Designing an antibody Fv against a betaproteobacterial (2Fe-2S)-binding protein

Target, a (2Fe-2S)-binding protein from Betaproteobacteria: MPIVKFIDLEGAEHTVEAEIGQSVMQVGIANLVPDLVSECGGNCACASCHALVDEGWLDRLEPPQQLEADMLTCVQDYRSNSRLTCQIKMRPELDGLIVRVVNNGY

Starting Fv: VH: QVQLVESGGGLVQPGGSLRLSCAASGFDIRRSVISWVRQAPGKGLEWVSAIIGRLGSPYYADSVKGRFTISRDNSKNTLYLQMNSLRAEDTAVYYCARRGLQFLSFGAFDVWGQGTLVTVSS VL: QSALTQPASVSGSPGQSITISCTGTSSDIGGYNDVSWYQQHPGKAPKLMIYGVSKRASGVSNRFSGSKSGNTASLTISGLQAGDEADYYCSSVIAGTAEVVFGTGTKVEIK

The predicted pose of the binder on its target:
Amino acid sequence: MPIVKFIDLEGAEHTVEAEIGQSVMQVGIANLVPDLVSECGGNCACASCHALVDEGWLDRLEPPQQLEADMLTCVQDYRSNSRLTCQIKMRPELDGLIVRVVNNGY
Amino acid sequence: QVQLVESGGGLVQPGGSLRLSCAASGFDIRRSVISWVRQAPGKGLEWVSAIIGRLGSPYYADSVKGRFTISRDNSKNTLYLQMNSLRAEDTAVYYCARRGLQFLSFGAFDVWGQGTLVTVSS
Amino acid sequence: QSALTQPASVSGSPGQSITISCTGTSSDIGGYNDVSWYQQHPGKAPKLMIYGVSKRASGVSNRFSGSKSGNTASLTISGLQAGDEADYYCSSVIAGTAEVVFGTGTKVEIK
């Protein structure tokens, strides 16, 4: 089973197991990662699941689809490694993925 | 104060063209999801088109694709809807509305303009 | 593009409670939390009442409440007043798209 490492707002690491096909958001919420939220439930209607993917992992992700890319330009503090975690599905190649939880200004 | 004000509605013959404007104030349209929503007389609300974020990507309902073009002028903080090849069924009040992307709004239309009437009739 | 299904009208007496249903699919209401409700008086723009299924917009009376179960969202208006006579629309985003779908609309009448 692939693992995901979440880094919370305090800098603490949360290493959790993911099932193939779960979104990164679902994995974090199911494992009670602090400060990770999903207000819309993952339909790309909001940006509450916005987080930063570790720069060493960006090349291994599919680029954001057009709608995600557009919505990301609306978030506060948008960065080149910003993603909506509801849009990243876990697969074996992402074993060890590193994600940093951010304060989305709420 | 956050506000949207539509203009440019009027009477037009079938096959004609019309350009609607939506002037935004109190927020930056470049960081927003702004939509056109229409309502035919005595009917419900119908989503028409949206423009999203800094990339300004346009999106359209199937009923208007190829005939309508959404655009904006960032220096004027103004949204436009160019309507070509107008049909009787395009007769409606056209609203400009902002979708909230923030924690509190969840993709709901939290700001609406007053609407502008477009009548397509011989 | 199918609208969300609402009853054409709902009526009640002053002071009573009424509930308006809004039925969609697992791709919108059933699967996600982006249900919103709008009140529209004749000749006026819609006004956001409820967002995120159950959250009241700023300045909206606590007589208005929202919920959902399965593919059906509900708006409840308690303590019905004359100013509540209006058309009410639900809406949801179609998952993975920029498209917003509205309900067919419900006229609330006070008798």

Numbering is sequential along each chain, not by an antibody scheme. The site spans the target's cysteine-rich loop at Glu39–Ser48, a helical stretch at Gln66–Cys74 and the tail ending in Tyr106. Initially, the light chain meets the loop, heavy-chain CDR-H2 lies along the helix, and CDR-H3 reaches all three. Structures and outcomes alike come from computation, not from experiment. Each trial mutates the parent, the best design so far.

1. Heavy-chain Gly53→Tyr + Phe103→Leu is expected to give a much weaker binder. In the parent, Gly53 grazes the target helix and Phe103 rests against target Tyr106. The variant cannot be placed reliably, so its contacts offer no explanation.

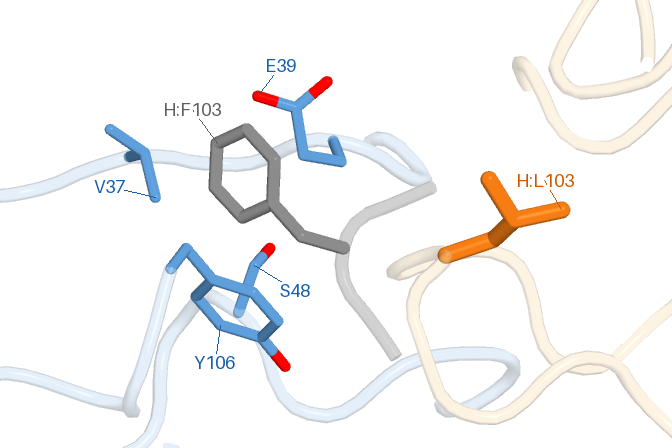
Heavy-chain Phe103→Leu, laid onto the parent's pose near target Glu39 and Tyr106, with the old side chain gray, the new one orange and target residues blue. In every panel, a dashed line is a polar contact in that particular model; some don't hold up in repeat predictions, and the text doesn't count them.

2. With light-chain Tyr32→Val + Asn33→Thr, weaker binding is expected. Tyr32 covers target Gly41, Gly42 and Asn43, whereas valine reaches only Asn43. Thr33 hydrogen-bonds to the target loop's backbone, but light-chain Asp34 loses its bond to target Asn43. A flat ring may suit this glycine-rich surface better.

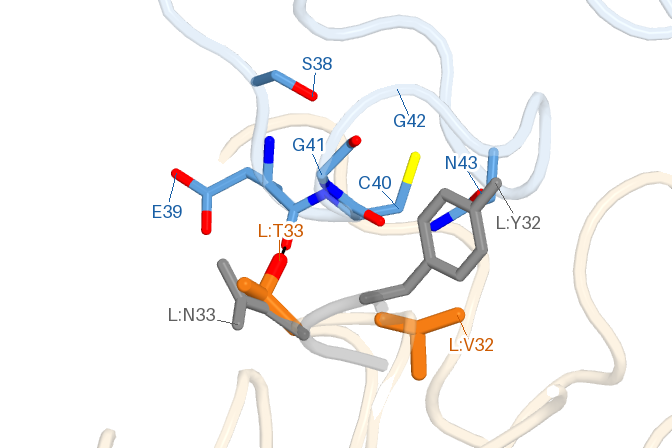
Light-chain Tyr32→Val + Asn33→Thr beside target Ser38–Asn43.

3. Heavy-chain Phe103→His + light-chain Gly96→Asn is expected to be a stronger binder and becomes the parent. His103 keeps the contact with target Tyr106, adds a backbone hydrogen bond to it and touches Gly105. Asn96 retains the backbone pairing with target Asn43 and also bonds to Gln87. Either set of polar contacts could contribute.

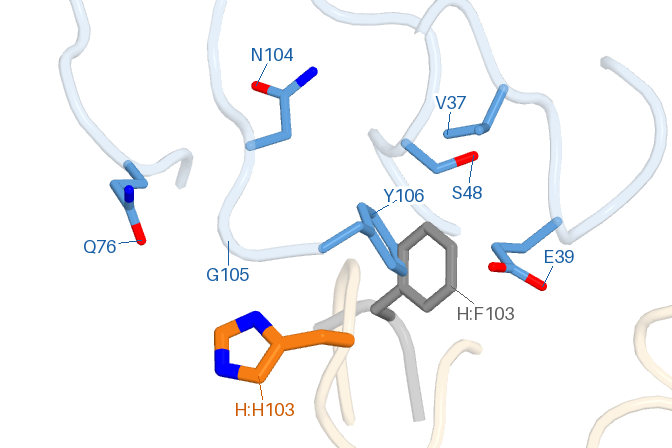
Heavy-chain Phe103→His near target Glu39, Gly105 and Tyr106.

4. Heavy-chain Leu101→Phe + Gly107→Pro leaves expected binding about the same, and the parent stays. Leucine touches target Cys46, Met71 and Cys74, phenylalanine only Cys74, and proline gives up glycine's faint contact with target Ala45. These particular contacts appear dispensable.

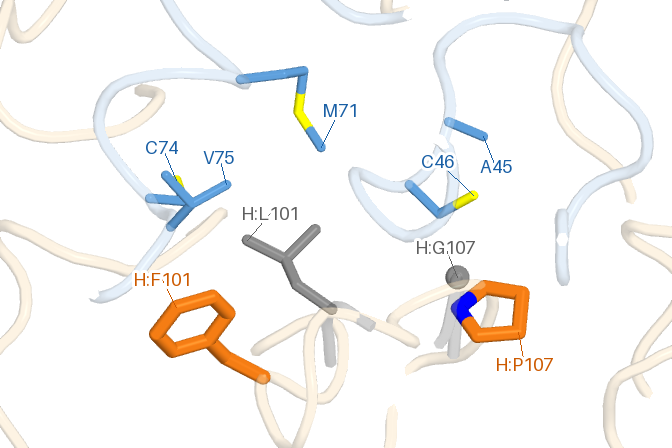
Heavy-chain Leu101→Phe + Gly107→Pro with target Ala45, Met71 and Cys74.

5. Heavy-chain Arg31→Lys + light-chain Asn96→Gly is expected to bind much like the parent and is not kept. Both basic residues merely skim the target helix. Gly96 loses the bond to target Gln87 but preserves the backbone pairing with Asn43, suggesting that heavy-chain His103 matters more in trial 3.

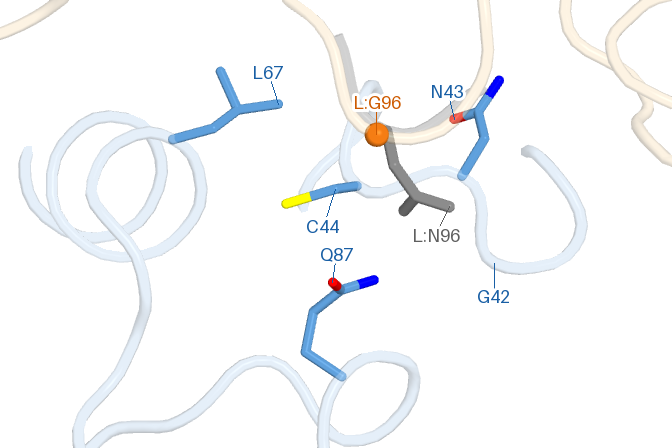
Light-chain Asn96→Gly near target Asn43 and Gln87.

6. For heavy-chain Gly53→Ser + Leu55→Phe, the expectation is a far weaker binder. Serine now presses on target Asp70, while Phe55 keeps only Thr73 of leucine's target partners Ala69, Asp70 and Thr73. Heavy-chain Ile52 releases target Met71, and heavy-chain Arg54 releases target Thr73, as though CDR-H2 sits less snugly on the helix.

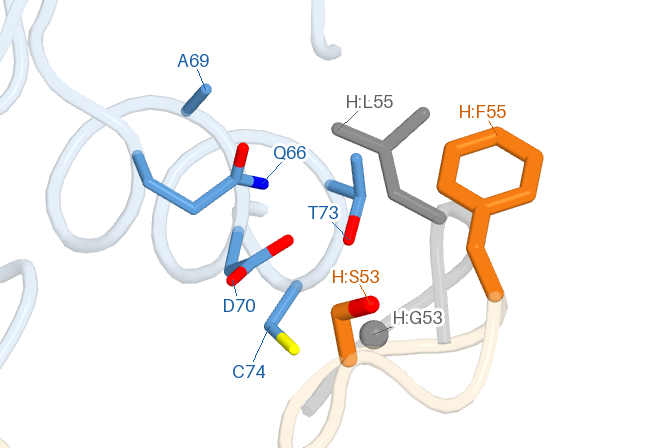
Heavy-chain Gly53→Ser + Leu55→Phe beside target Ala69, Asp70 and Thr73.

7. Heavy-chain Leu101→Ile + light-chain Val100→Thr is expected to bind more strongly, and both mutations carry forward. Isoleucine keeps target Cys74 but loses Cys46 and Met71, and light-chain position 100 has no stable target contact before or after. The contacts do not explain the gain.

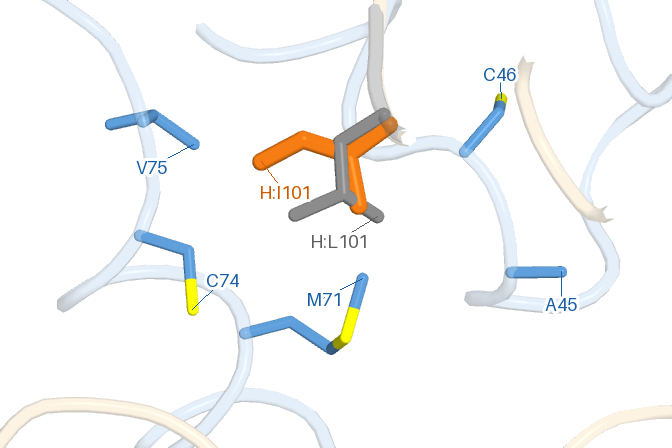
Heavy-chain Leu101→Ile with target Cys46, Met71 and Cys74.

8. Heavy-chain Leu104→Gly + light-chain Asp34→Thr yields a new parent, expected to be a stronger binder. Thr34 keeps aspartate's hydrogen bond to target Asn43 and adds packing against Cys40, as a small polar side chain with a methyl group can. Position 104 stays off the target, but glycine may let CDR-H3 resettle: heavy-chain Ile101 gains target Met71 and a backbone pairing with Ala47, though some other contacts lapse.

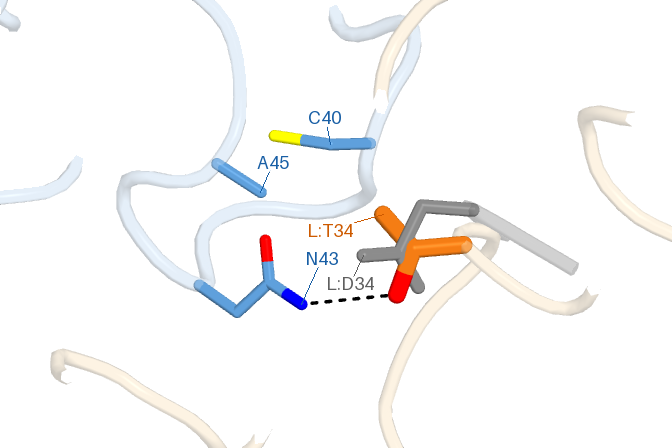
Light-chain Asp34→Thr beside target Cys40, Asn43 and Ala45.

9. With heavy-chain Arg54→Tyr + Gln102→Met, stronger binding is expected, and the pair joins the parent. Tyr54 holds target Thr73 just as arginine does. Met102 gives up glutamine's hydrogen bond to target Ala47 but packs against Ala47, Asn104 and Tyr106. Its flexible, nonpolar side chain plausibly helps by bridging loop and tail.

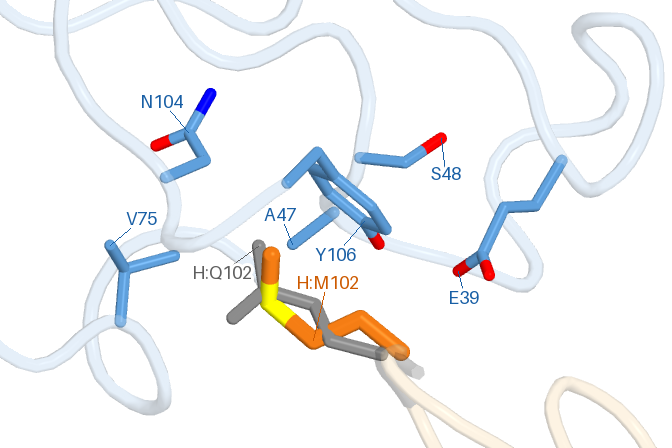
Heavy-chain Gln102→Met among target Ala47, Asn104 and Tyr106.

10. Heavy-chain Ile52→Tyr + Tyr59→Leu is expected to be a much weaker binder. Tyr52 adds target Leu67 to isoleucine's contacts, but Leu59 lacks the hydroxyl to bond to target Asp70. The CDR-H2 backbone gains bonds to that aspartate while heavy-chain Arg99 loses target Ala45, which suggests an unfavorable shift in seating.

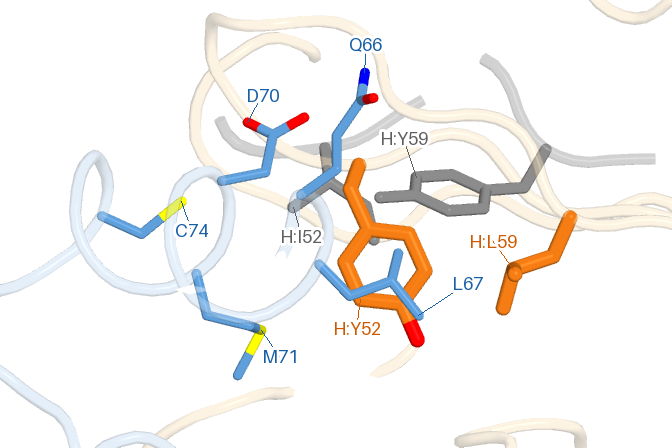
Heavy-chain Ile52→Tyr + Tyr59→Leu against target Leu67, Asp70 and Met71.

11. Heavy-chain Arg31→Phe + His103→Trp weakens expected binding. Position 31 remains peripheral. Tryptophan still touches target Tyr106 but loses the hydrogen bonds His103 now makes to target Glu39, Asn104 and Tyr106. A larger ring seems a poor substitute for that network.

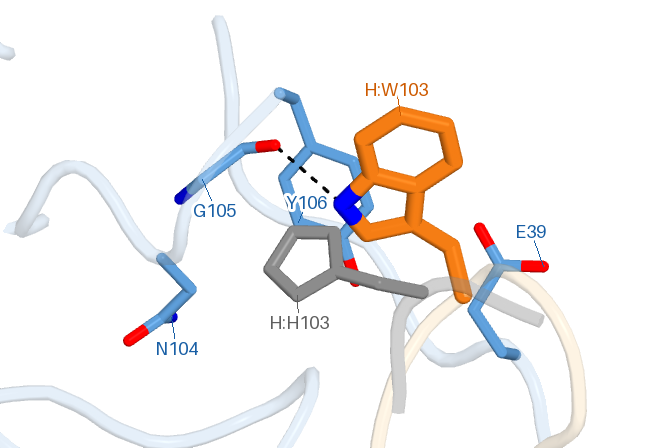
Heavy-chain His103→Trp near target Glu39, Asn104 and Tyr106.

12. From heavy-chain Tyr54→Val + light-chain Thr34→Pro, a far weaker binder is expected. Valine preserves the hold on target Thr73, whereas proline, with no donor group, loses threonine's hydrogen bond to target Asn43. Heavy-chain His103 also loses bonds to target Glu39 and Asn104. Proline is the likelier cause, though it is not tested alone.

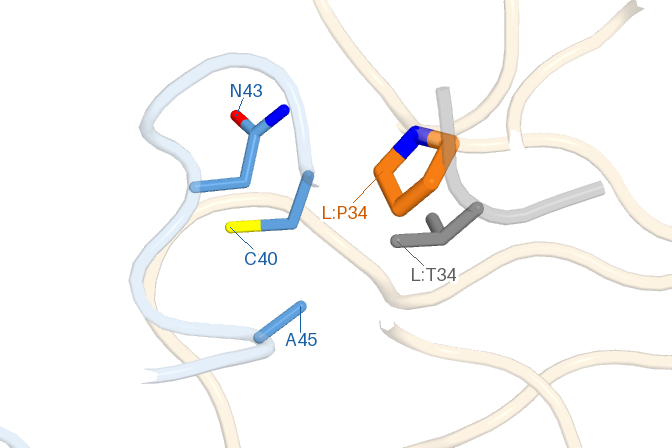
Light-chain Thr34→Pro beside target Cys40 and Asn43.

13. Heavy-chain Ser32→Thr + light-chain Asn33→Lys is expected to bind much more weakly. Serine and threonine both just graze target Cys74. Lysine keeps the backbone pairing with target Cys40 but loses asparagine's bond to the Glu39 backbone. Heavy-chain His103 sheds the same bonds as in trial 12, so the contacts around target Glu39 may depend on one another.

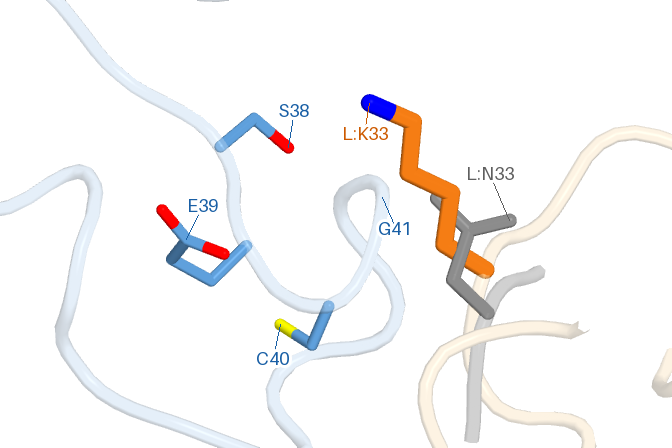
Light-chain Asn33→Lys alongside target Ser38–Gly41.

14. Heavy-chain Gly53→Leu + Phe106→Tyr makes little difference to expected binding, so the parent stands. Tyrosine contacts target Glu39 and Cys40 as phenylalanine does. Leu53 gains target Met71 and Cys74, perhaps offsetting losses nearby, including heavy-chain Ile52's contact with that methionine. Position 53 can evidently accept a side chain.

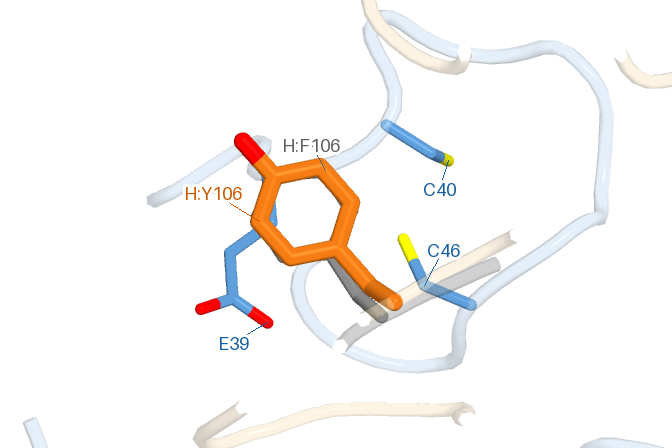
Heavy-chain Phe106→Tyr with target Glu39, Cys40 and Cys46.

15. Heavy-chain His103→Lys + light-chain Tyr32→Gly is expected to be a much weaker binder. Lysine makes no lasting contact where histidine engages target Glu39 and the tail, and glycine only skims the loop that tyrosine covers. Light-chain Asn33 also loses its bonds to target Glu39 and Cys40. Both mutations may well contribute.

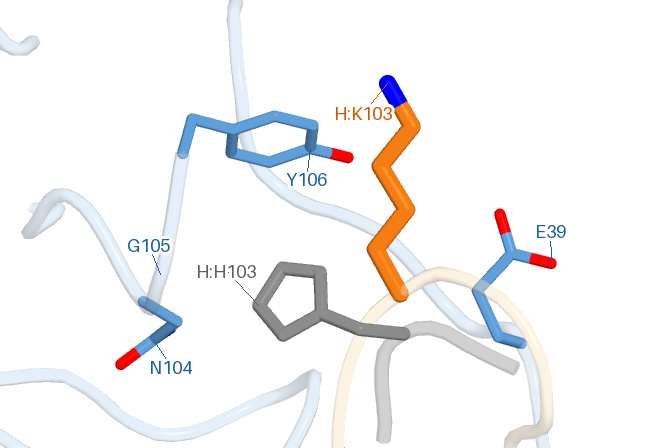
Heavy-chain His103→Lys near target Glu39 and Asn104–Tyr106.

16. Heavy-chain Ile101→Leu + His103→Phe, restoring two starting residues, is expected to weaken binding. Leucine still touches target Met71 and Cys74 but loses the backbone pairing with Ala47. Phenylalanine lies against target Glu39, Asn104 and Tyr106 without histidine's hydrogen bonds. Packing alone apparently does not replace them.

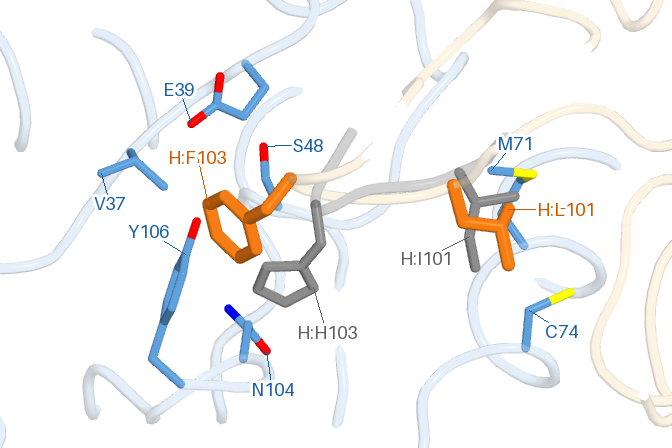
Heavy-chain Ile101→Leu + His103→Phe among target Glu39, Met71, Cys74 and Tyr106.

The best design is the parent from trial 9, expected to be a much stronger binder than the start and with a confidently predicted interface. It carries heavy-chain Arg54→Tyr + Leu101→Ile + Gln102→Met + Phe103→His + Leu104→Gly and light-chain Asp34→Thr + Gly96→Asn + Val100→Thr.

Final Fv: VH: QVQLVESGGGLVQPGGSLRLSCAASGFDIRRSVISWVRQAPGKGLEWVSAIIGYLGSPYYADSVKGRFTISRDNSKNTLYLQMNSLRAEDTAVYYCARRGIMHGSFGAFDVWGQGTLVTVSS VL: QSALTQPASVSGSPGQSITISCTGTSSDIGGYNTVSWYQQHPGKAPKLMIYGVSKRASGVSNRFSGSKSGNTASLTISGLQAGDEADYYCSSVIANTAETVFGTGTKVEIK

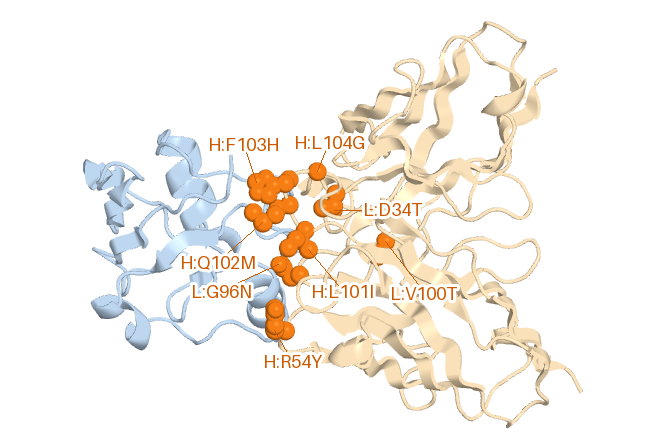
The final complex, with the target pale blue, the binder pale orange and side chains that differ from the start as orange spheres.

The predictions favor a binder that holds the target's loop, helix and tail together, although paired mutations leave each residue's role an inference. In CDR-H3, they favor heavy-chain Ile101 against target Met71 and Cys74, a flexible nonpolar Met102 between loop and tail, and a hydrogen-bonding His103. Heavy-chain position 106 takes either phenylalanine or tyrosine.

Along the target loop, they favor a ring at light-chain position 32 and compact hydrogen-bonding side chains at 33 and 34, asparagine and threonine respectively, with heavy-chain Arg99 bonding to target Ala45. On the helix, they favor keeping aliphatic heavy-chain Ile52 and Leu55, and the hydroxyls of heavy-chain Ser57 and Tyr59 facing target Asp70.

They argue against aromatics at heavy-chain positions 52 and 55, replacing heavy-chain His103, shrinking light-chain Tyr32, and putting lysine at light-chain position 33 or proline at 34. Extra packing seldom raises predicted binding when it disturbs the surrounding hydrogen-bond network.